Scientist: The lone cysteine of our target, a GAF domain-containing protein from Phyllobacteriaceae, sits on a helix at the site facing this nanobody.

The target reads: MTMKLSGHDVDLDEPATVYEDRFTPGLFFSHLSQAIRYVACIPIGKQSGSVSIVSQSGLQFGVAEINVLHDHLLRSRAAKANPTAF

The starting nanobody reads: EVQLVESGGGLVRAGGSLRLSCAASLRDPDDIILLMGWFRQDPGKEREFVAAIILIVSRTSYPDSVKGRFTISKDNARNAVYLQMNNLKPEDTAVYYCAVLPGARLRAEDVEYWGQGTQVTVSS

Co-folded model of the target and the binder:
């Protein structure tokens, strides 16, 4: 699945790595969509101010881009779980 | 799609302990569960957050009302989470629900999947 963000084609299925901050080793995900969902969980028990995702294709995503992509994923997952909910 | 099955509820005297279990099953083998938690509900009230855990990193969160008494944990081998409830009080009487959440906003209206619930009753 791809979508446009800031003039780039974004492949939500490619691998990606989350960096919670510059002191935490990167956490690998098989799909960028999973990495985006994980970032939305990070504030549980931790302040997240410098989080980033780096995709296998070399795109970097900060908090603003991650929030936009996460809102898209929430609508996508909600529609799939309950197709008549709209 | 995720199915959640709770167990371990029952009747216990005040000061006692119970351990709730929640088994999760995924229909899509490429999907993952990132965040699970527990909510509870008194009759006529909204469901209230009790505990959450980020499964990959085992990071937890609790409201002040249960902090220090309840512990959420996971079992990697079984794709399951547990709620250990110690020093139970009559106020803890409720139906307890396992939940899957999309992010750190730990509110009932944001829950993606609910279990069927298990009754916990704490008698004086």
């Amino acid at each position: 699945m791809t979508m446009k963000l800031s003039g780039h084609d974004v492949d939500l299925d490619e691998p990606a790595t989350v960096y919670e901050d510059r002191f935490t080793p990167g956490l690998f995900f098989s799909h960028l969509s999973q990495a985006i969902r994980y970032v939305a969980c990070i504030p549980i028990g931790k302040q997240s101010g410098s989080v980033s995702i780096v995709s296998q294709s070399g795109l970097q995503f900060g908090v603003a881009e991650i929030n936009v992509l996460h809102d898209h994923l929430l609508r996508s997952r909600a529609a799939k779980a309950n197709p008549t909910a709209f | 799609e995720v199915q959640l099955v709770e167990s371990g509820g029952g009747l216990v005297r005040a000061g006692g302990s119970l351990r709730l279990s929640c088994a999760a099953s995924l229909r899509d083998p490429d999907d993952i569960i990132l965040l699970m938690g527990w909510f509870r509900q008194d009759p006529g009230k909204e469901r209230e957050f009790v505990a959450a855990i980020i499964l990959i990193v085992s990071r937890t969160s609790y409201p002040d009302s249960v902090k220090g008494r309840f512990t959420i944990s996971k079992d990697n081998a079984r794709n399951a989470v547990y709620l250990q409830m110690n020093n139970l009080k009559p106020e803890d009487t409720a139906v307890y629900y396992c939940a899957v959440l999309p992010g750190a906003r730990l509110r009932a209206e944001d829950v993606e999947y609910w279990g069927q619930g298990t009754q916990v009753t704490v008698s004086s």

Colleague: Every structure and binding outcome here is computed, not measured. Numbering runs sequentially along each chain, without an antibody scheme. Mutations are in the binder, and each mutant is compared with the parent sequence, the best design so far.

Scientist: Take P to T at position 102. This CDR3 proline packs on target L74, and its backbone hydrogen-bonds to target H70.

Colleague: Predicted binding is essentially unchanged, so the parent stays. Threonine keeps the L74 contact, while the H70 bond and binder D30's backbone bond to target Q34 disappear. Both seem dispensable.

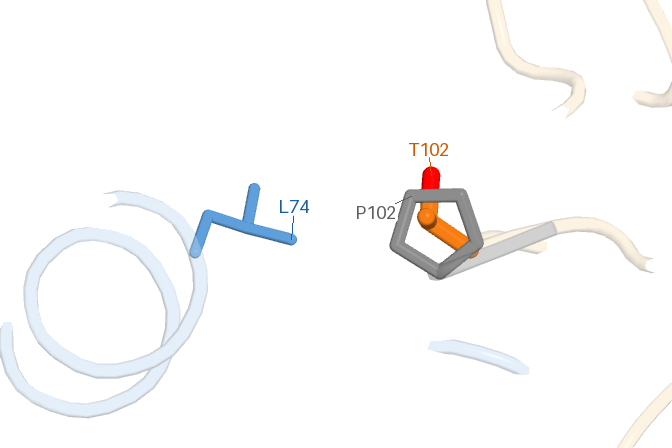
P to T at position 102 beside target L74, with the old side chain gray, the new orange and target residues blue. In every panel, a dashed line is a polar contact in that particular model; a bond that most other predictions lack is treated as absent in the text.

Scientist: What about L to V at position 35, G to L at 103 and L to S at 106? L35 rests against target C41 and I44, G103 grazes target A40 and C41, and L106 has no steady contact.

Colleague: That mutant comes out far behind in the prediction, without a reliable pose. Leucine might crowd position 103, but the mutations can't be separated.

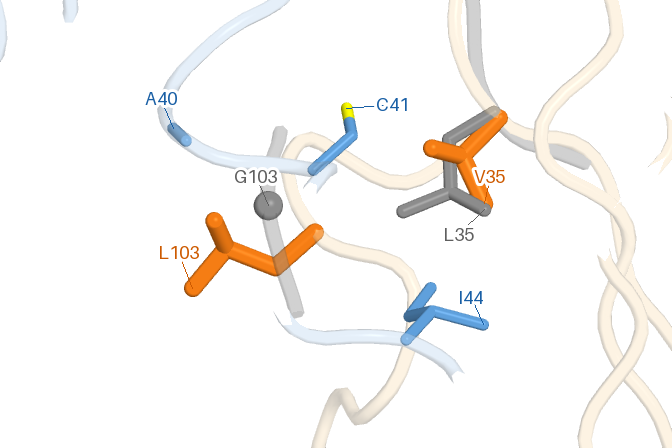
G to L at 103 and L to V at 35, overlaid on the parent's pose, with target A40, C41 and I44.

Scientist: And I to Y at position 32, P to F at 102 and E to S at 112? I32 touches target Q34 and bonds through its backbone to target R37, P102 meets target H70 and L74, and E112 forms a salt bridge with target R77.

Colleague: Predicted binding is much weaker, and the placement is uncertain. Added bulk or the missing charge could be responsible.

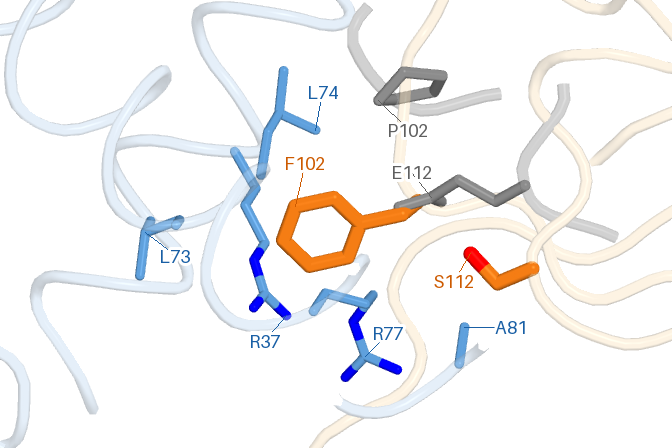
P to F at 102 and E to S at 112, near target R37, L74 and R77.

Scientist: How about D to G at position 28, a CDR1 residue with no steady target contact?

Colleague: It is predicted to impair binding severely, leaving no dependable pose. Contacts don't explain that, though glycine may loosen the loop.

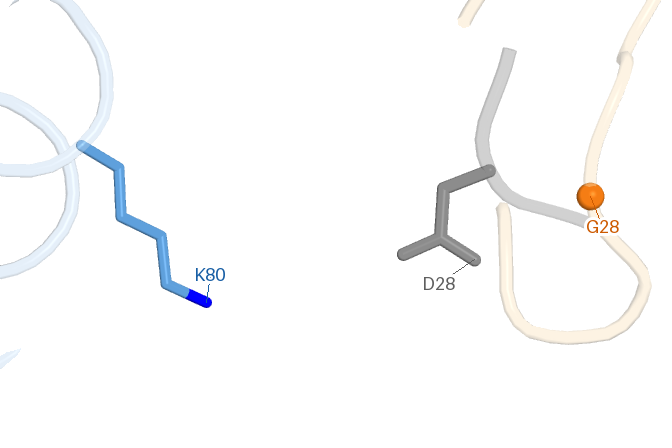
D to G at 28, with target K80.

Scientist: In CDR2, I56 lies against L27 and F29 on a target strand. What does I to W at position 56 do?

Colleague: Predicted binding is far weaker, with no convincing arrangement. The broad, rigid ring may not fit against that strand.

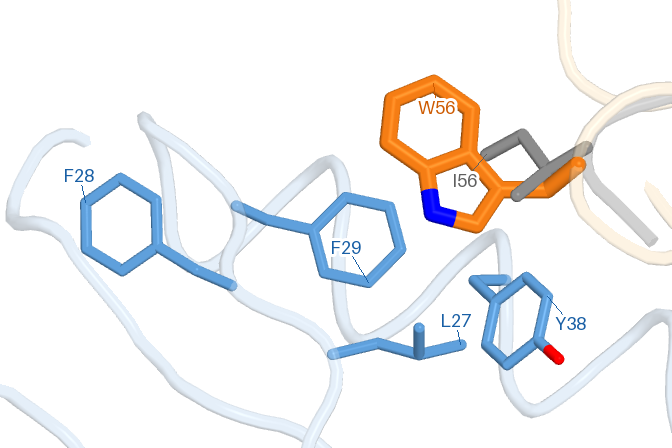
I to W at 56, with target L27, F28, F29 and Y38.

Scientist: And L to G at position 35, where leucine covers target C41 and I44?

Colleague: In the prediction it falls far behind and finds no trustworthy pose. Losing the side chain probably uncovers that patch and makes the backbone floppier.

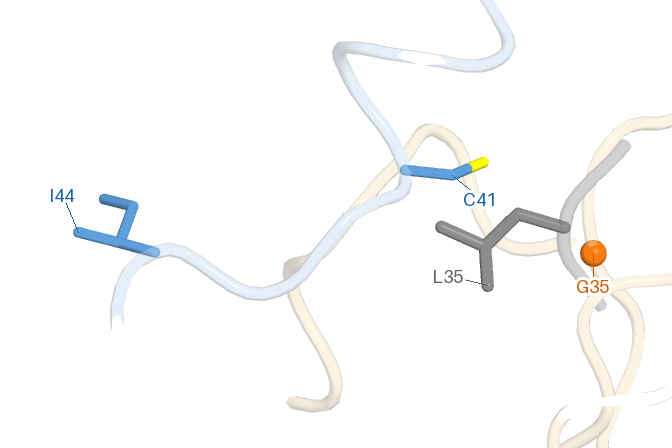
L to G at 35, with target C41 and I44.

Scientist: Next door, binder L34 sits against target R37 and Y38. What about L to I at position 34?

Colleague: Predicted binding is stronger, and this becomes the parent sequence. Isoleucine keeps both contacts and adds target C41, while binder I56 now reaches target Y38. Branching nearer the backbone seems to suit this helix.

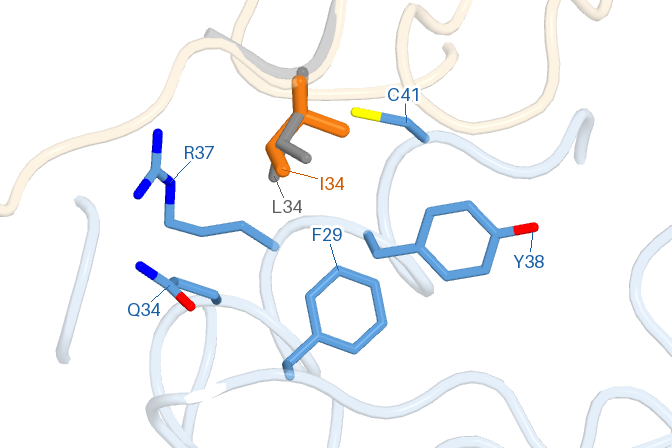
L to I at 34, with target R37, Y38 and C41.

Scientist: Consider I to A at position 56, G to A at 103 and A to T at 104. I56 touches target L27, F29 and Y38, and G103 skims target A40 and C41. A104 contacts target C41 and P43 and shares a backbone hydrogen bond with A40.

Colleague: Together they are predicted to impair binding greatly, and the pose is unresolved. Lost packing or CDR3 crowding could each contribute.

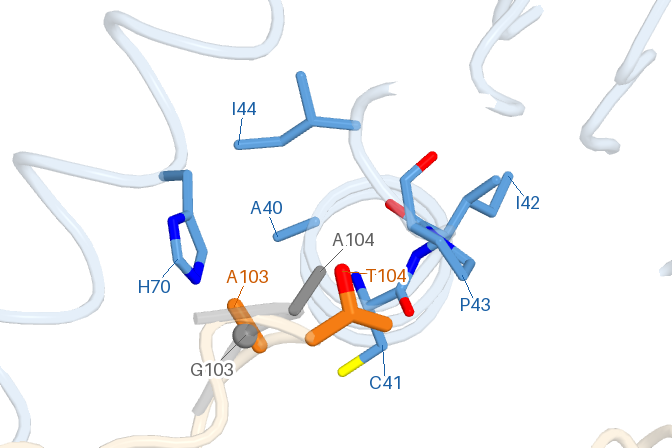
A to T at 104 and G to A at 103, overlaid on the parent's pose, with target A40, C41 and P43.

Scientist: What of I to R at position 56, replacing the isoleucine against target L27, F29 and Y38?

Colleague: It comes out ahead in the prediction and joins the parent sequence. Arginine trades that packing for a hydrogen bond to the backbone of target F28. A slender, flexible donor can plausibly reach the strand in a way tryptophan cannot.

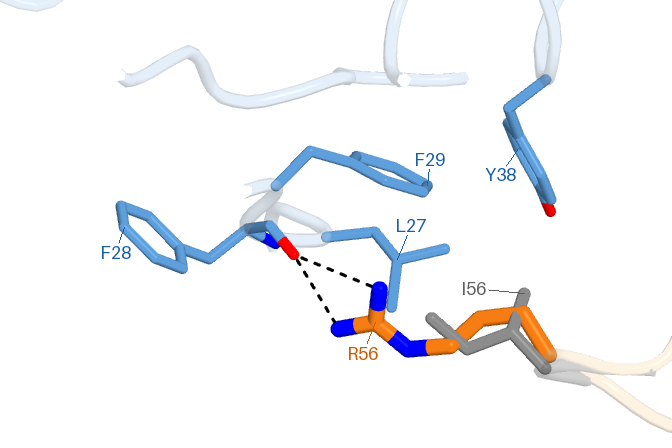
I to R at 56, with target L27, F28, F29 and Y38.

Scientist: And G to S at position 103, where glycine only brushes target A40 and C41?

Colleague: The prediction is about level, so glycine stays. Serine settles against A40, suggesting room for a small side chain but little reward.

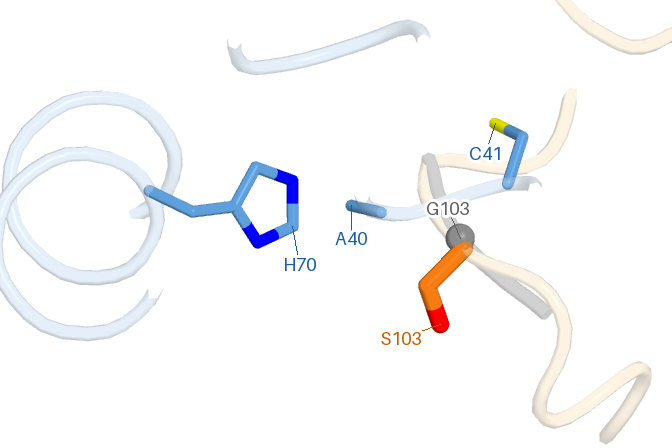
G to S at 103, with target A40, C41 and H70.

Scientist: Suppose we combine D to I at position 31, I to T at 54 and S to T at 61. D31 forms salt bridges with target R37 and R77, I54 contacts target Y38 and C41, and S61 hardly meets target P43.

Colleague: Predicted binding is much weaker, with no settled pose. Removing the charge and reducing nonpolar surface are both plausible causes, though neither is isolated.

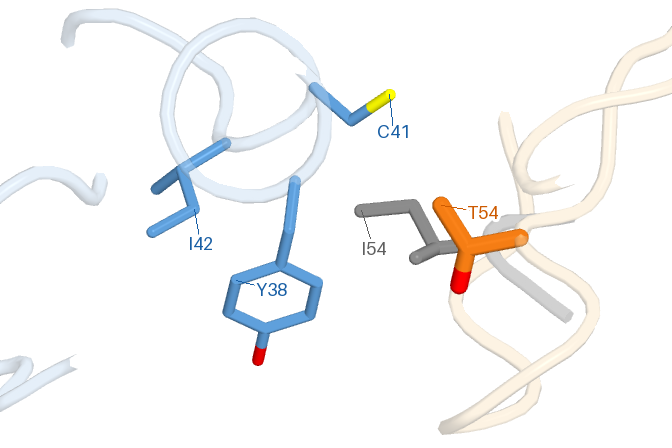
I to T at 54, with target Y38, C41 and I42.

Scientist: Then D to N at position 30, L to F at 35 and R to Y at 56? D30's backbone bonds to target Q34, L35 touches target C41, and R56 bonds to target F28's backbone.

Colleague: This combination trails far behind in the prediction, with no credible pose. An aromatic at 56 echoes the tryptophan mutant, but either other mutation could matter.

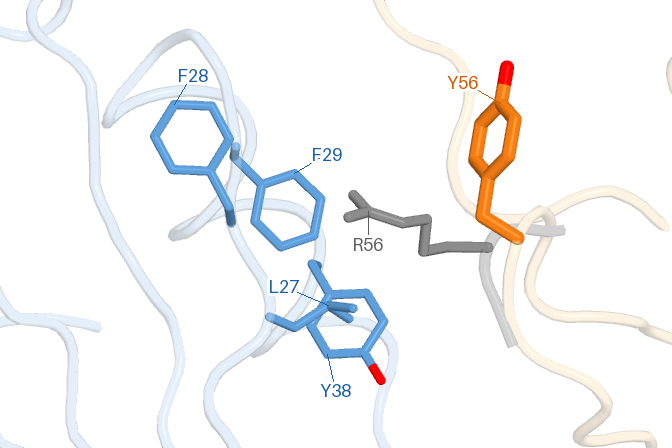
R to Y at 56, overlaid on the parent's pose, with target L27, F28, F29 and Y38.

Scientist: What about I to S at position 32? Isoleucine leans on target Q34, with its backbone bonded to target R37.

Colleague: Predicted binding is far weaker. Serine touches and hydrogen-bonds to Q34, but the backbone bond to R37 goes, as does binder D31's salt bridge with R37. The small residue may let the loop shift.

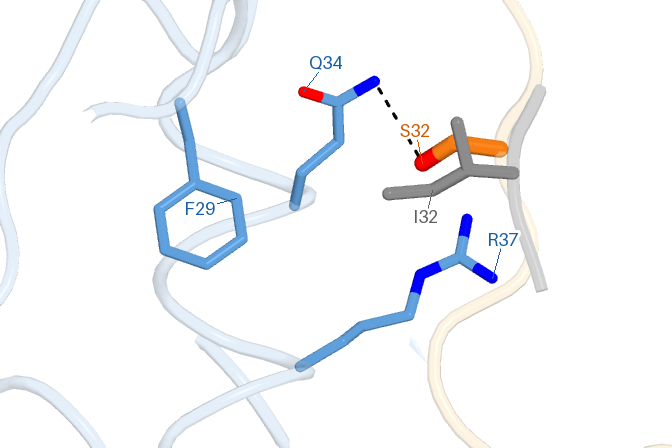
I to S at 32, with target F29, Q34 and R37.

Scientist: And P to V at position 102, replacing the proline that meets target H70 and L74?

Colleague: Predicted binding holds steady, and the parent stands. Valine keeps both interactions, though binder I54 loses target C41. Proline's ring appears unnecessary.

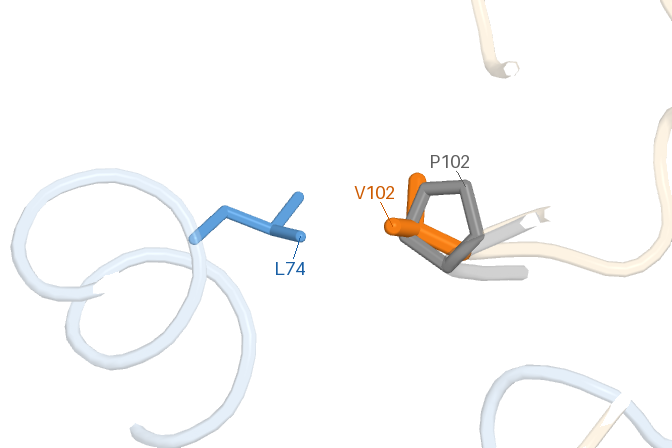
P to V at 102, with target L74.

Scientist: Take L to K at position 35, P to T at 102 and L to P at 106. L35 contacts target C41, P102 meets target H70 and L74, and L106 has no lasting partner.

Colleague: The combination is predicted to improve binding, and all three enter the parent sequence. K35 lies against C41 and hydrogen-bonds to its backbone. T102 keeps only L74, P106 has no steady contact, and binder A104 exchanges target C41 for I44. Threonine alone was neutral earlier, so lysine's bond or a stiffer CDR3 may help, but neither is tested separately.

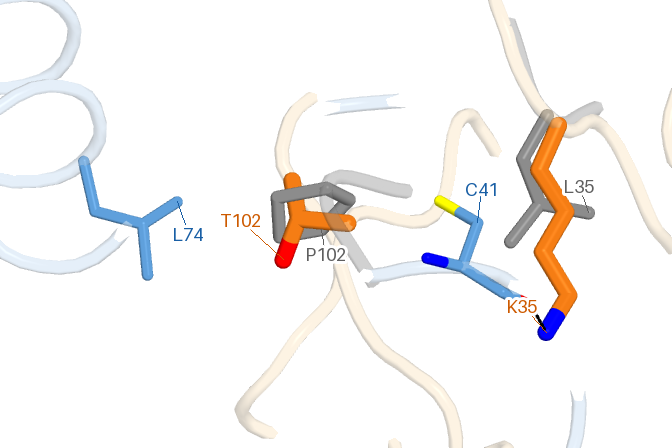
P to T at 102 and L to K at 35, with target C41 and L74.

Scientist: How does I to T at position 32 fare, given isoleucine's contact with target Q34 and backbone bond to target R37?

Colleague: It comes out about even in the prediction and isn't kept. Threonine hydrogen-bonds to Q34 and preserves the R37 bond. Unlike serine, it branches as isoleucine does, which may hold the loop in shape.

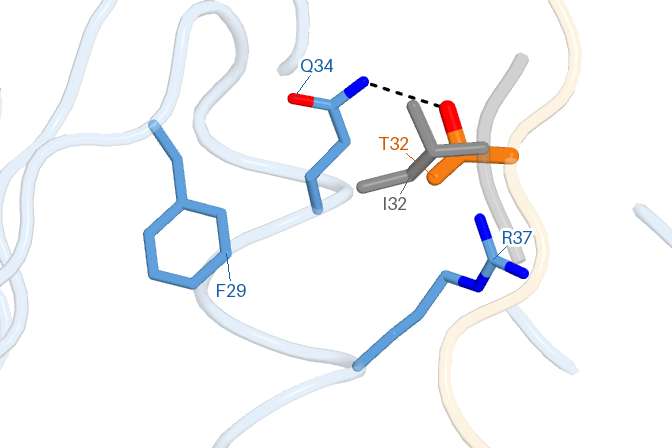
I to T at 32, with target F29, Q34 and R37.

Scientist: And T to I at position 102, where threonine rests on target L74?

Colleague: There is no clear change in predicted binding, so threonine remains. Isoleucine also touches L74, which seems content with various modest side chains.

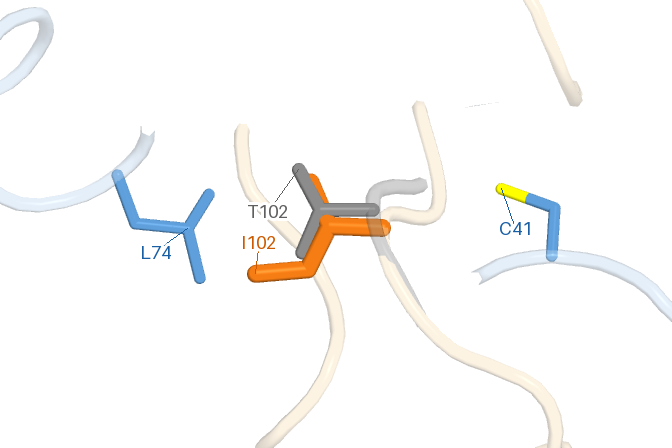
T to I at 102, with target C41 and L74.

Scientist: What about Y to I at position 113, a CDR3 residue without steady target contact?

Colleague: Predicted binding barely moves, and tyrosine stays. Isoleucine finds no regular partner either, consistent with a position outside the interface.

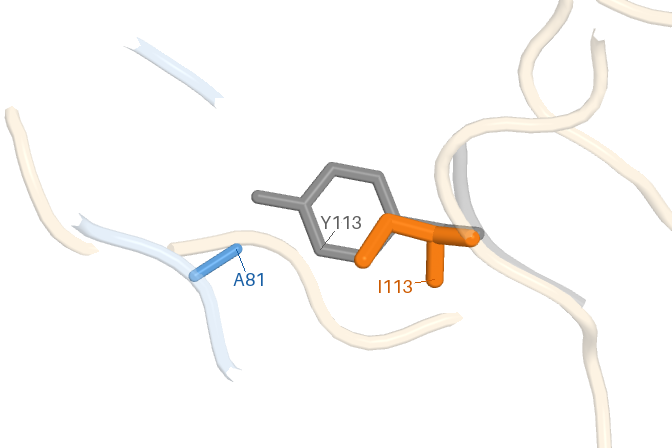
Y to I at 113, with target A81.

Scientist: Consider I to R at position 32, I to Y at 34 and A to N at 104. I32 meets target Q34 and R37, and I34 contacts target R37, Y38 and C41. A104 bonds to target A40's backbone and touches target P43 and I44.

Colleague: Predicted binding is much weaker, and no pose is reliable. All three enlarge residues at the interface, so crowding is plausible, with no single culprit identified.

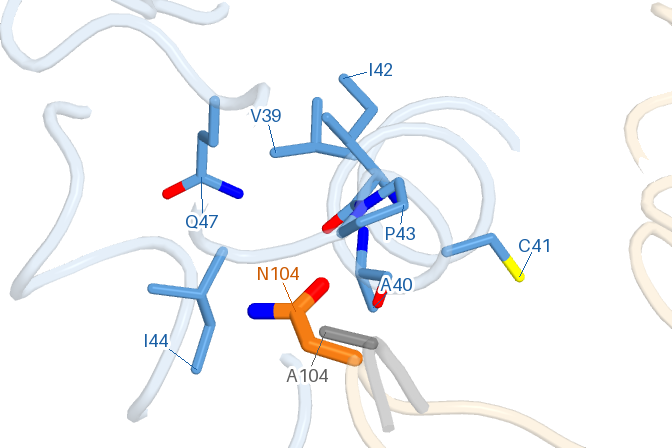
A to N at 104, with target A40, C41, P43 and I44.

Scientist: Which design is best overall?

Colleague: The parent sequence carrying I34, K35, R56, T102 and P106. Its modelled interface is confident, and predicted binding is far stronger than at the start.

It reads: EVQLVESGGGLVRAGGSLRLSCAASLRDPDDIIIKMGWFRQDPGKEREFVAAIILRVSRTSYPDSVKGRFTISKDNARNAVYLQMNNLKPEDTAVYYCAVLTGARPRAEDVEYWGQGTQVTVSS

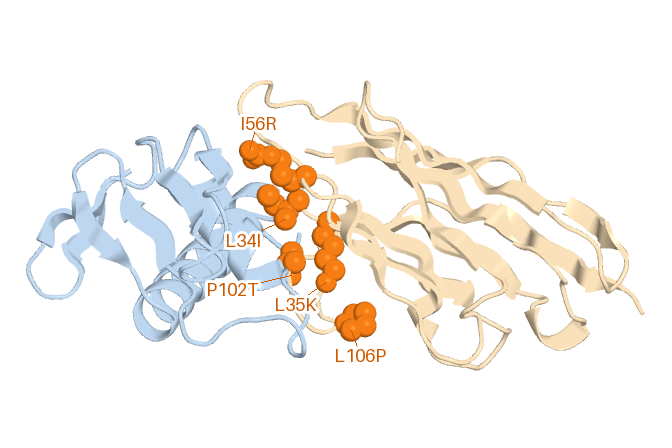
The final complex, with the target pale blue, the binder pale orange and side chains that differ from the start as orange spheres.

Scientist: What does this target want from a binder?

Colleague: The predictions favor nonpolar packing on the target helix bearing R37, Y38 and C41, supplied by binder I34, I54 and V57. Around it, long, flexible donors at binder positions 35 and 56 reach the backbones of target C41 and F28. Binder D31 and E112 pair with the target's arginines, and binder R59 with target E20. Small binder A104 bonds to target A40's backbone and, with binder R105, covers target I44.

They also favor a branched residue, isoleucine or threonine, at binder position 32, while 102 accepts proline, threonine, valine or isoleucine. They argue against glycine at 28 or 35, serine at 32 and tryptophan at 56. Other bulky replacements and removal of the acidic residues look risky too, though that evidence comes only from combined mutations.